Engineer: The target is MbcA, the mycobacterial cidal antitoxin from Mycobacterium tuberculosis.

Target sequence: MGVNVLASTVSGAIERLGLTYEEVGDIVDASPRSVARWTAGQVVPQRLNKQRLIELAYVADALAEVLPRDQANVWMFSPNRLLEHRKPADLVRDGEYQRVLALIDAMAEGVFV

Starting nanobody: QVQLQESGGGLVQPGGSLRLSCAASGFTSSSYLMYWVRQAPEKGLEWVSTIRRRTGRIYYKDSVKGRFTVSRDNAKNTLYLQMNSLKPEDAAQYYCATLEFEGGPLFDYRGQGTQVTVSS

Predicted structure:
Amino acid sequence: MGVNVLASTVSGAIERLGLTYEEVGDIVDASPRSVARWTAGQVVPQRLNKQRLIELAYVADALAEVLPRDQANVWMFSPNRLLEHRKPADLVRDGEYQRVLALIDAMAEGVFV
Amino acid sequence: QVQLQESGGGLVQPGGSLRLSCAASGFTSSSYLMYWVRQAPEKGLEWVSTIRRRTGRIYYKDSVKGRFTVSRDNAKNTLYLQMNSLKPEDAAQYYCATLEFEGGPLFDYRGQGTQVTVSS
């Protein structure tokens, strides 16, 4: 249906960063079952879930440029001293994905040297 | 075990050129975010260049753009820094480094460095 582009986006983020449906669900505030149904194109996500999925995809693309897959997964779910000890995944969940992107860009440009 | 070894430093006149090498062993450097950084006496580490892992896109500190060029020989697991039009402000110990995972570069994985001296 009209969800094939979004399903492809979510599947790309999962594959690129080794995310599970549970991990995606934790980030976008949805059950793993809902995530599975979205990736299968069976259900259209609600507006907020859709927005968080798109924001997650932006973060996933940026993070894959600086960390290998297994390290990127751990990074997303670990408290980070440069984010007031919050998890990057929690910032994305809370709509603060641009702060996460800014940190990733700073890592790539050596700003914290 | 993971090692980075820099070489190619030396004494040059202003306007001169040097090519630094960074030989990696114990890991595949093209799979990691890699940096060139430098340290002048009594100063902290200064970022010079970043080499991204997937795209291989290369970023430079503004003051070295157009003068420095990074390249890579994956068969030799080696990074290079070609430095042209050297200035006295470029004099420093140069290191290649990789990002420490947790929250920013700490450069725990760097070599002993190679000295670049620029004098008239």
């Amino acid at each position: 249906m009209g969800v094939n582009v979004l399903a492809s986006t979510v599947s790309g983020a999962i594959e690129r960063l080794g995310l599970t449906y549970e991990e995606v669900g934790d980030i976008v505030d949805a059950s793993p079952r809902s995530v599975a149904r979205w990736t299968a194109g069976q259900v259209v996500p609600q507006r907020l879930n859709k927005q968080r999925l798109i924001e997650l995809a932006y973060v996933a693309d940026a993070l894959a440029e600086v960390l290998p897959r297994d390290q990127a997964n751990v990074w997303m779910f670990s408290p980070n001293r440069l984010l007031e000890h919050r998890k990057p995944a929690d910032l994305v969940r809370d709509g603060e994905y641009q702060r996460v992107l800014a940190l990733i860009d700073a890592m790539a440009e050596g700003v914290f040297v | 075990q993971v090692q980075l070894q820099e070489s190619g430093g030396g004494l040059v006149q202003p306007g001169g050129s040097l090519r630094l090498s960074c030989a990696a062993s114990g890991f595949t450097s093209s799979s990691y975010l890699m940096y060139w950084v430098r340290q002048a006496p009594e100063k902290g580490l200064e970022w010079v260049s970043t080499i991204r892992r997937r795209t291989g896109r290369i970023y430079y500190k503004d003051s070295v753009k157009g003068r420095f060029t990074v390249s890579r020989d994956n068969a030799k697991n080696t990074l290079y820094l070609q430095m042209n039009s050297l200035k006295p402000e470029d004099a420093a110990q140069y290191y290649c480094a990789t990002l420490e995972f947790e929250g920013g570069p700490l450069f725990d994985y760097r070599g002993q460095g190679t000295q670049v001296t620029v004098s008239s």

Analyst: All structures and binding effects here are model predictions, so experiments might show something different.

Engineer: Numbering sequentially along each chain, would a binder with R to S at position 52 and F to M at position 107 outcompete the starting design?

Analyst: No, it is predicted to lose heavily. Binder R52 starts out against target E65, with a salt bridge to target D105, while binder F107 rests on target V113. The candidate has no reliable placement, and either change could be responsible.

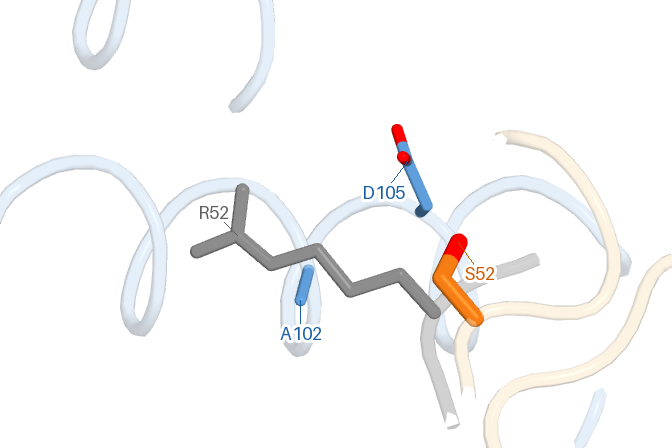
R to S at position 52 near target A102 and D105, old binder overlaid on the new pose, with the old side chain gray, the new orange and target residues blue. These views use one predicted model apiece and draw its polar contacts as dashes; only those that persist from model to model count as bonds in the text.

Engineer: Does L to W at position 99, with G to L at position 103, favor binding or disfavor it?

Analyst: It strongly disfavors predicted binding. Binder L99 lies against target M107, and binder G103 grazes target R81. Added bulk in the CDR3 loop may not fit, but the new complex is too uncertain to tell.

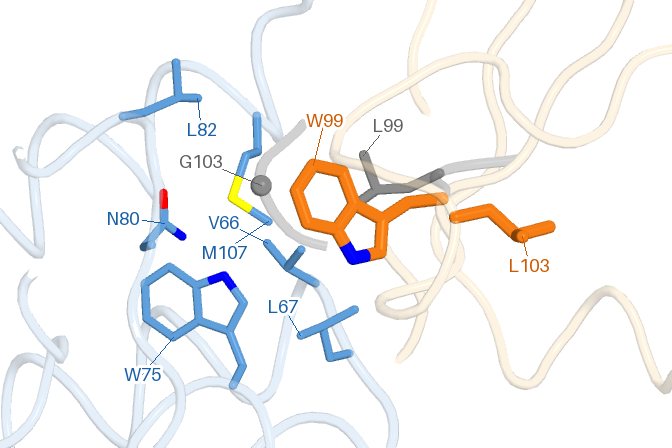
L to W at position 99 and G to L at position 103, with target V66, L67, W75 and M107.

Engineer: Is there an affinity gain from R to L at position 52, P to E at position 105 and F to T at position 107?

Analyst: No, predicted affinity drops sharply, with no dependable pose. The binder gives up its salt-bridging arginine and the ring that meets target V113, while its P105 has no stable contact to lose. The effects cannot be separated here.

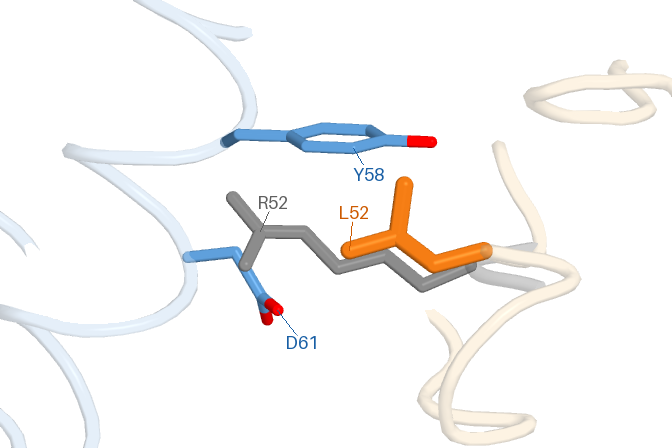
R to L at position 52, old binder overlaid on the new pose, near target Y58 and D61.

Engineer: True or false: T to W at position 50, R to V at position 53 and G to N at position 103 would favor binding.

Analyst: False; modelled binding is far worse, and the pose is unresolved. Binder T50 hydrogen-bonds to the target backbone at A108, and binder R53 does so at A64 and L67. Valine's side chain cannot make such bonds, which may contribute.

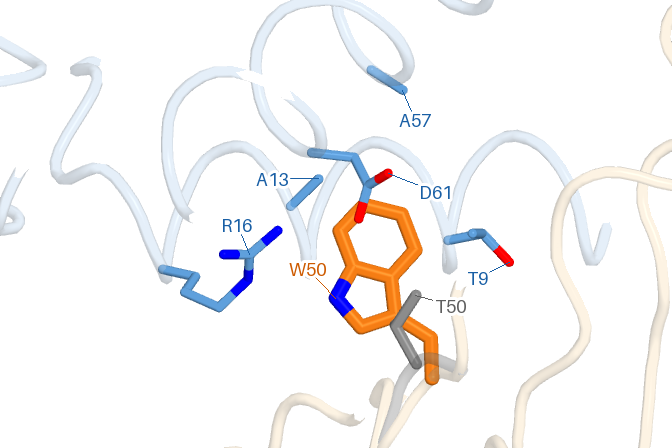
T to W at position 50, old binder overlaid on the new pose, near target R16, A57 and D61.

Engineer: Would F to L at position 107 alone outcompete the incumbent, still the starting design?

Analyst: No, it is expected to lose badly, and it finds no convincing pose. Leucine is hydrophobic too, so the ring's size or shape probably matters, either against target V113 or in supporting CDR3.

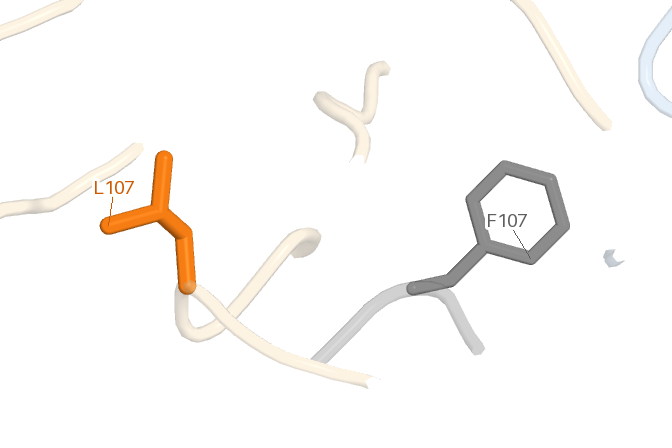
F to L at position 107, old binder overlaid on the new pose.

Engineer: Does Y to I at position 35, with F to Q at position 101, help or hurt?

Analyst: It hurts predicted binding greatly, leaving the placement uncertain. Binder Y35 hydrogen-bonds to the backbone of target M107, and binder F101 nestles against target L67 and W75. Losing the hydroxyl, or putting an amide on that oily patch, could each be costly.

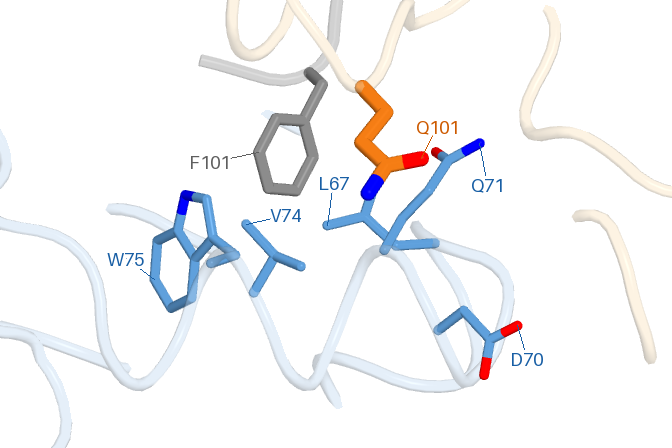
F to Q at position 101, with target L67, Q71, V74 and W75.

Engineer: Is G to L at position 103 a gain-of-affinity change by itself?

Analyst: No, computed affinity falls steeply and no clear pose emerges. The glycine only brushes target R81, so contacts do not explain this. Leucine may disturb the loop's shape.

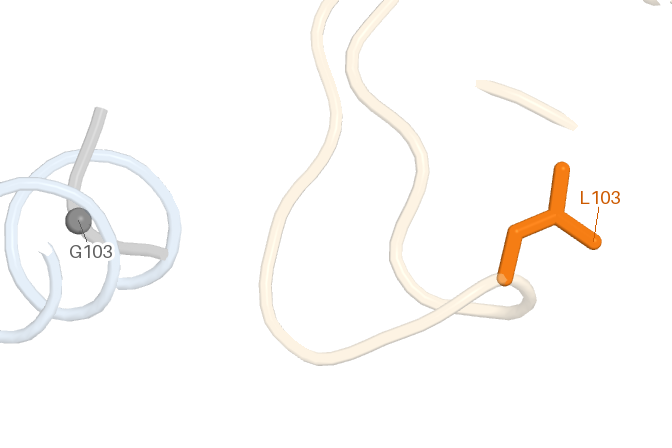
G to L at position 103, old binder overlaid on the new pose.

Engineer: True or false: S to W at position 31, R to I at position 53 and G to Y at position 103 would favor binding.

Analyst: False; the prediction is much worse, without a trustworthy pose. Binder S31 only skims target P68, and binder G103 is similarly peripheral. Losing the arginine's hydrogen bonds is a plausible cause, though it is not isolated.

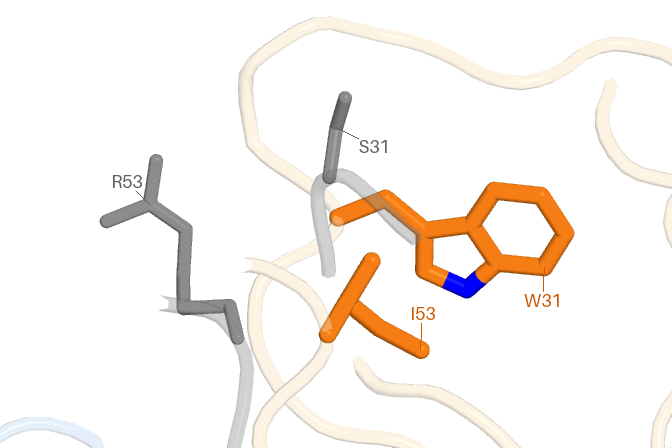
R to I at position 53 and S to W at position 31, old binder overlaid on the new pose.

Engineer: Would L to V at position 33 outcompete the incumbent?

Analyst: No, it is predicted to lose by a wide margin. Binder L33, in CDR1, sits against target V66. Valine is shorter, but without a settled pose it is unclear whether reach is the problem.

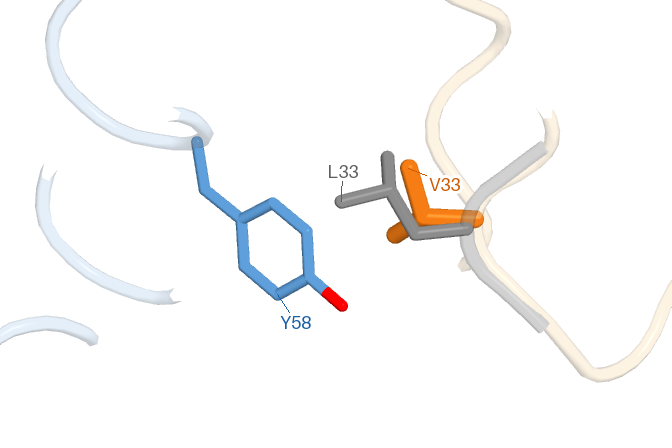
L to V at position 33, old binder overlaid on the new pose, near target Y58.

Engineer: Does R to L at position 52 alone favor binding or disfavor it?

Analyst: It strongly favors predicted binding, and this candidate becomes the incumbent. The CDR2 leucine still meets target E65, although the salt bridge to target D105 is gone. Binder Y35 and V37 gain packing against target V113, and binder L99 against target L67, while binder R53 leaves target V66. A compact nonpolar residue may be cheaper to bury and let the surfaces settle together.

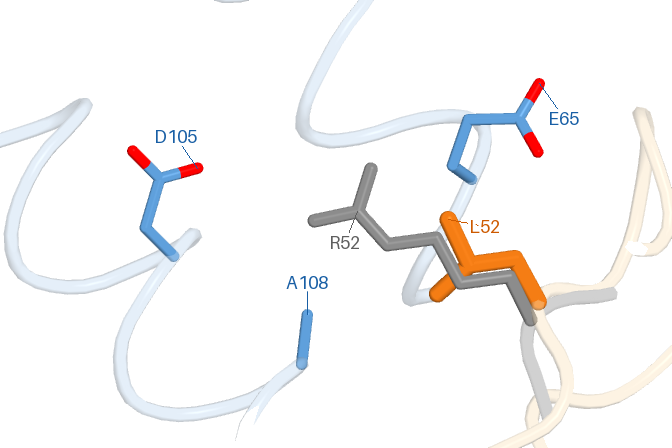
R to L at position 52, with target E65, D105 and A108.

Engineer: On that background, do L to V at position 33 and R to K at position 57 raise affinity?

Analyst: No, modelled affinity is greatly reduced. Binder V33 still reaches target V66, and neither residue at binder position 57 holds a contact. Packing shifts elsewhere, with binder W47 losing target V113 and binder R53 losing target P68, but other contacts form, so the cause is unclear.

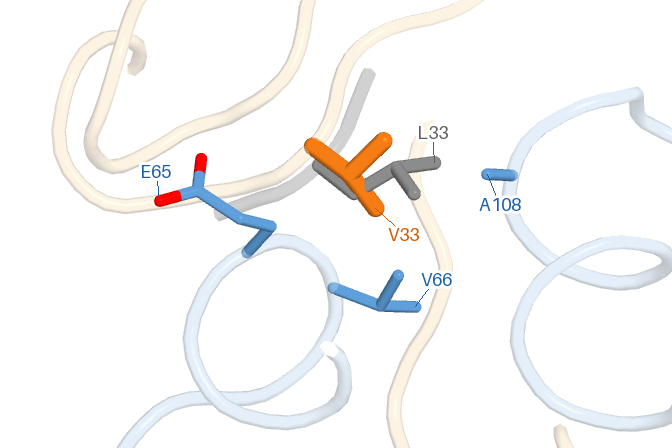
L to V at position 33, with target E65, V66 and A108.

Engineer: True or false: R to Y at position 53 with F to A at position 101 would favor binding.

Analyst: False; expected binding is far weaker, with no credible pose. The pair removes both the arginine that grips the target backbone and the ring covering target L67 and W75.

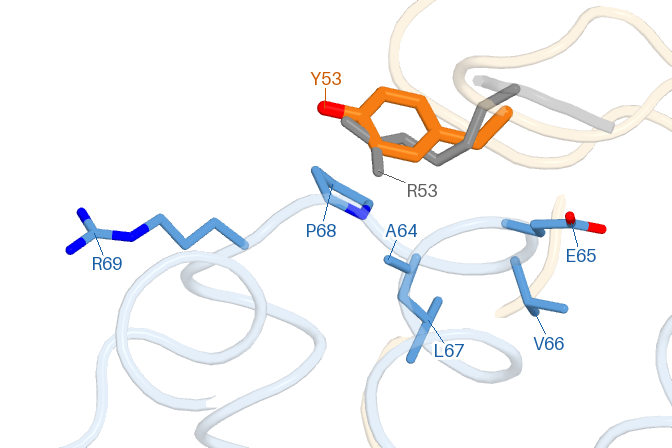
R to Y at position 53, with target A64 through R69.

Engineer: Would R to I at position 53 with F to V at position 101 beat the incumbent?

Analyst: No, it is predicted to fall far behind and cannot be placed reliably. Hydrophobicity alone seems insufficient for at least one job: bonding to the backbone of target A64 and L67, or reaching target W75.

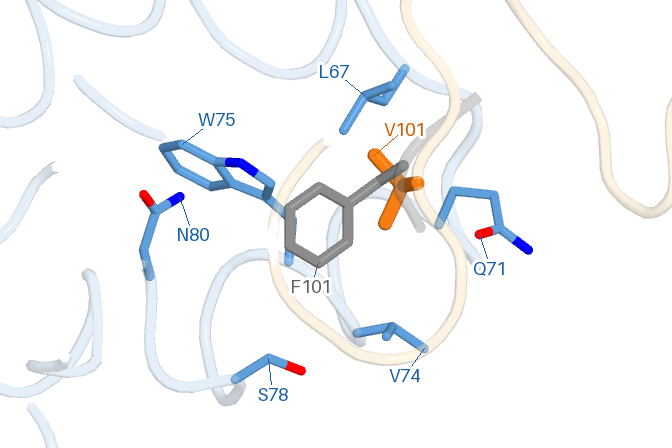
F to V at position 101, with target L67, V74, W75 and S78.

Engineer: Does L to I at position 99, with P to D at position 105, help or hurt?

Analyst: It hurts computed binding severely, and the pose is undetermined. Binder L99 touches target L67 and M107, while binder P105 has no lasting partner. Altered branching or loss of proline's rigidity might reshape CDR3.

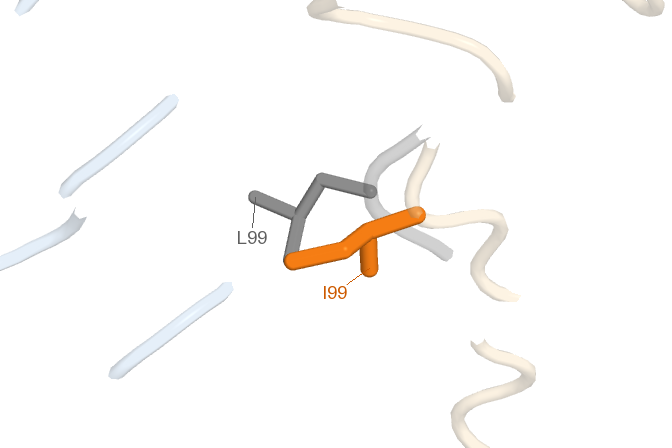
L to I at position 99, old binder overlaid on the new pose.

Engineer: Is there an affinity gain from R to N at position 54 and G to Y at position 103?

Analyst: No, predicted affinity is about unchanged, so the incumbent stays. Binder N54 avoids arginine's like-charge encounter with target R16 and hydrogen-bonds to target A64 and E65, but forfeits the salt bridge to E65. Binder Y103 hydrogen-bonds to target S78, while binder L99 loses its packing. Gains and losses may cancel.

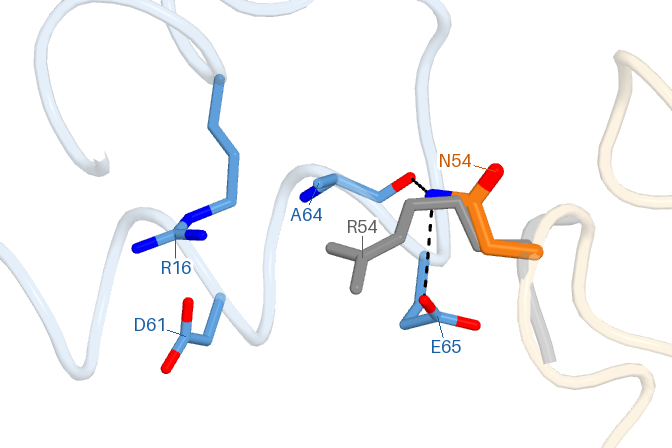
R to N at position 54, with target R16, D61, A64 and E65.

Engineer: True or false: L to V at position 33 with P to E at position 105 would favor binding.

Analyst: True, modelled binding improves, and both changes carry forward. Binder V33 keeps target V66, binder E105 lightly touches target R81, and binder D108 gains target V113 as binder W47 loses it. Glutamate may be drawn to that arginine's positive charge, but neither change is isolated on this background. Given its earlier losses, valine's effect seems to depend on context.

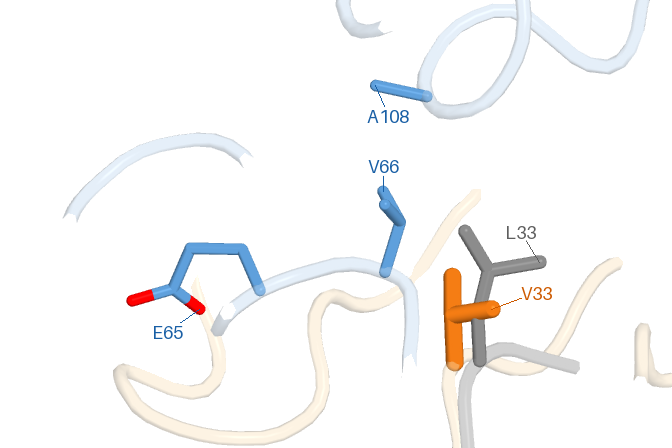
L to V at position 33, beside target E65, V66 and A108.

Engineer: Would E to Y at position 100 outcompete this new incumbent?

Analyst: Plausibly not; the predictions look evenly matched, so it is not kept. Binder E100 leans on target Q71, whereas tyrosine only grazes target L67 and Q71. The ring apparently finds little to cover.

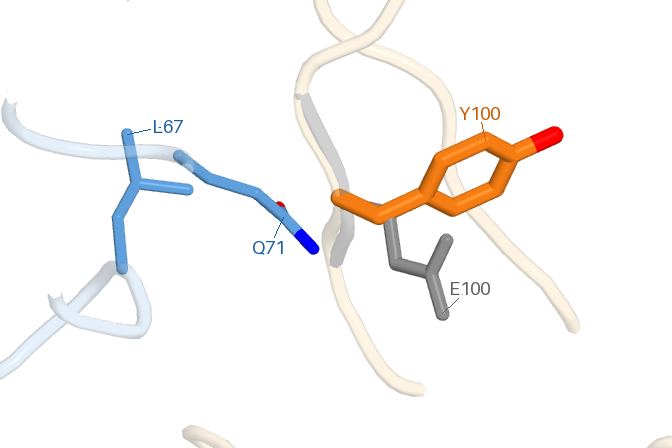
E to Y at position 100, with target L67 and Q71.

Engineer: Does S to D at position 31, with D to T at position 108, favor binding or disfavor it?

Analyst: Neither, the predictions suggest, and the incumbent stays. Binder D31 skims target P68 as serine does. Binder T108 keeps target V113 and adds a hydrogen bond to the backbone of target F112, perhaps offset by binder R53 losing its bond to target L67.

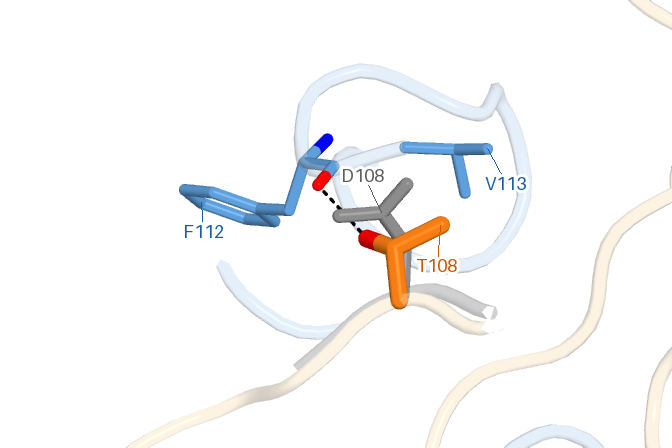
D to T at position 108, with target F112 and V113.

Engineer: Do R to K at position 57, L to I at position 99 and D to T at position 108 raise affinity?

Analyst: Yes, predicted affinity improves slightly, and all are kept. Binder T108 again bonds to the backbone of target F112, this time with binder R53's bonds intact. Binder K57 has no steady partner, and binder I99 trades packing against target M107 for glancing contacts. The new bond may help, but no single change can take the credit.

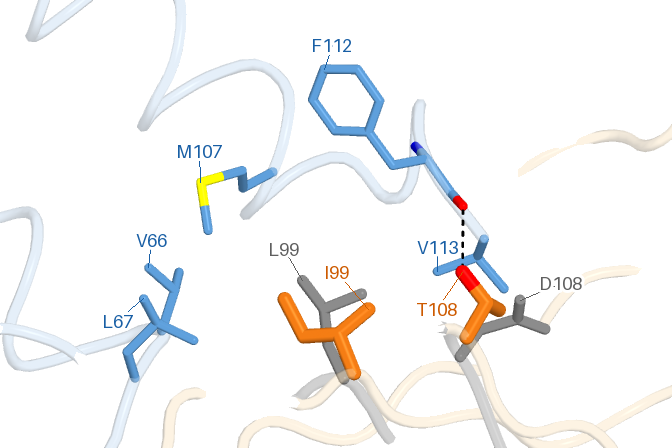
L to I at position 99 and D to T at position 108, with target V66, L67, M107, F112 and V113.

Engineer: Which design is best overall?

Analyst: That last candidate, predicted to bind far better than the start: QVQLQESGGGLVQPGGSLRLSCAASGFTSSSYVMYWVRQAPEKGLEWVSTILRRTGKIYYKDSVKGRFTVSRDNAKNTLYLQMNSLKPEDAAQYYCATIEFEGGELFTYRGQGTQVTVSS

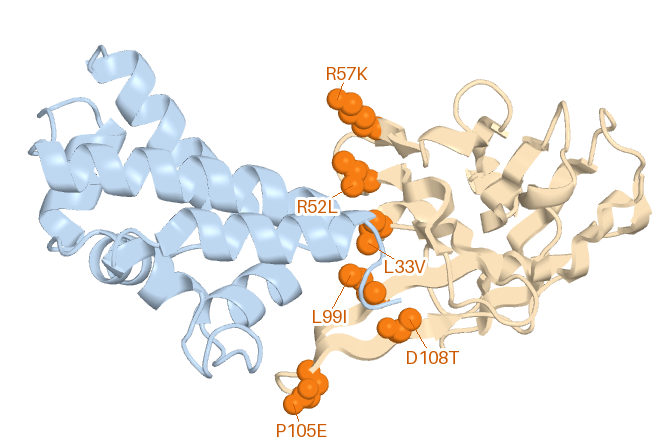
The final complex, with the target pale blue, the binder pale orange and side chains that differ from the start as orange spheres.

Engineer: What does this target want from a binder?

Analyst: The predictions favor hydrogen bonds to its exposed backbone, surrounded by nonpolar packing. In the binder's CDR2, R53 bonds to target A64 and L67, T50 bonds to target A108, and R54 and T55 engage target E65. Leucine rather than arginine at binder position 52 is the clearest gain, even at the cost of a salt bridge.

They also favor an aromatic ring at binder position 101, over target L67, V74 and W75, and an aliphatic residue at position 33 against target V66, its best size depending on context. Near the target's C terminus, binder Y35 and T108 combine bonds to the backbone with packing against target V113, while binder L106 meets target F112.

On the binder, the predictions argue against replacing F107 or putting leucine at position 103, as F to L and G to L there each hurt the starting design alone. Every candidate replacing R53 or F101 also fares much worse, though always alongside other changes, so both are best kept.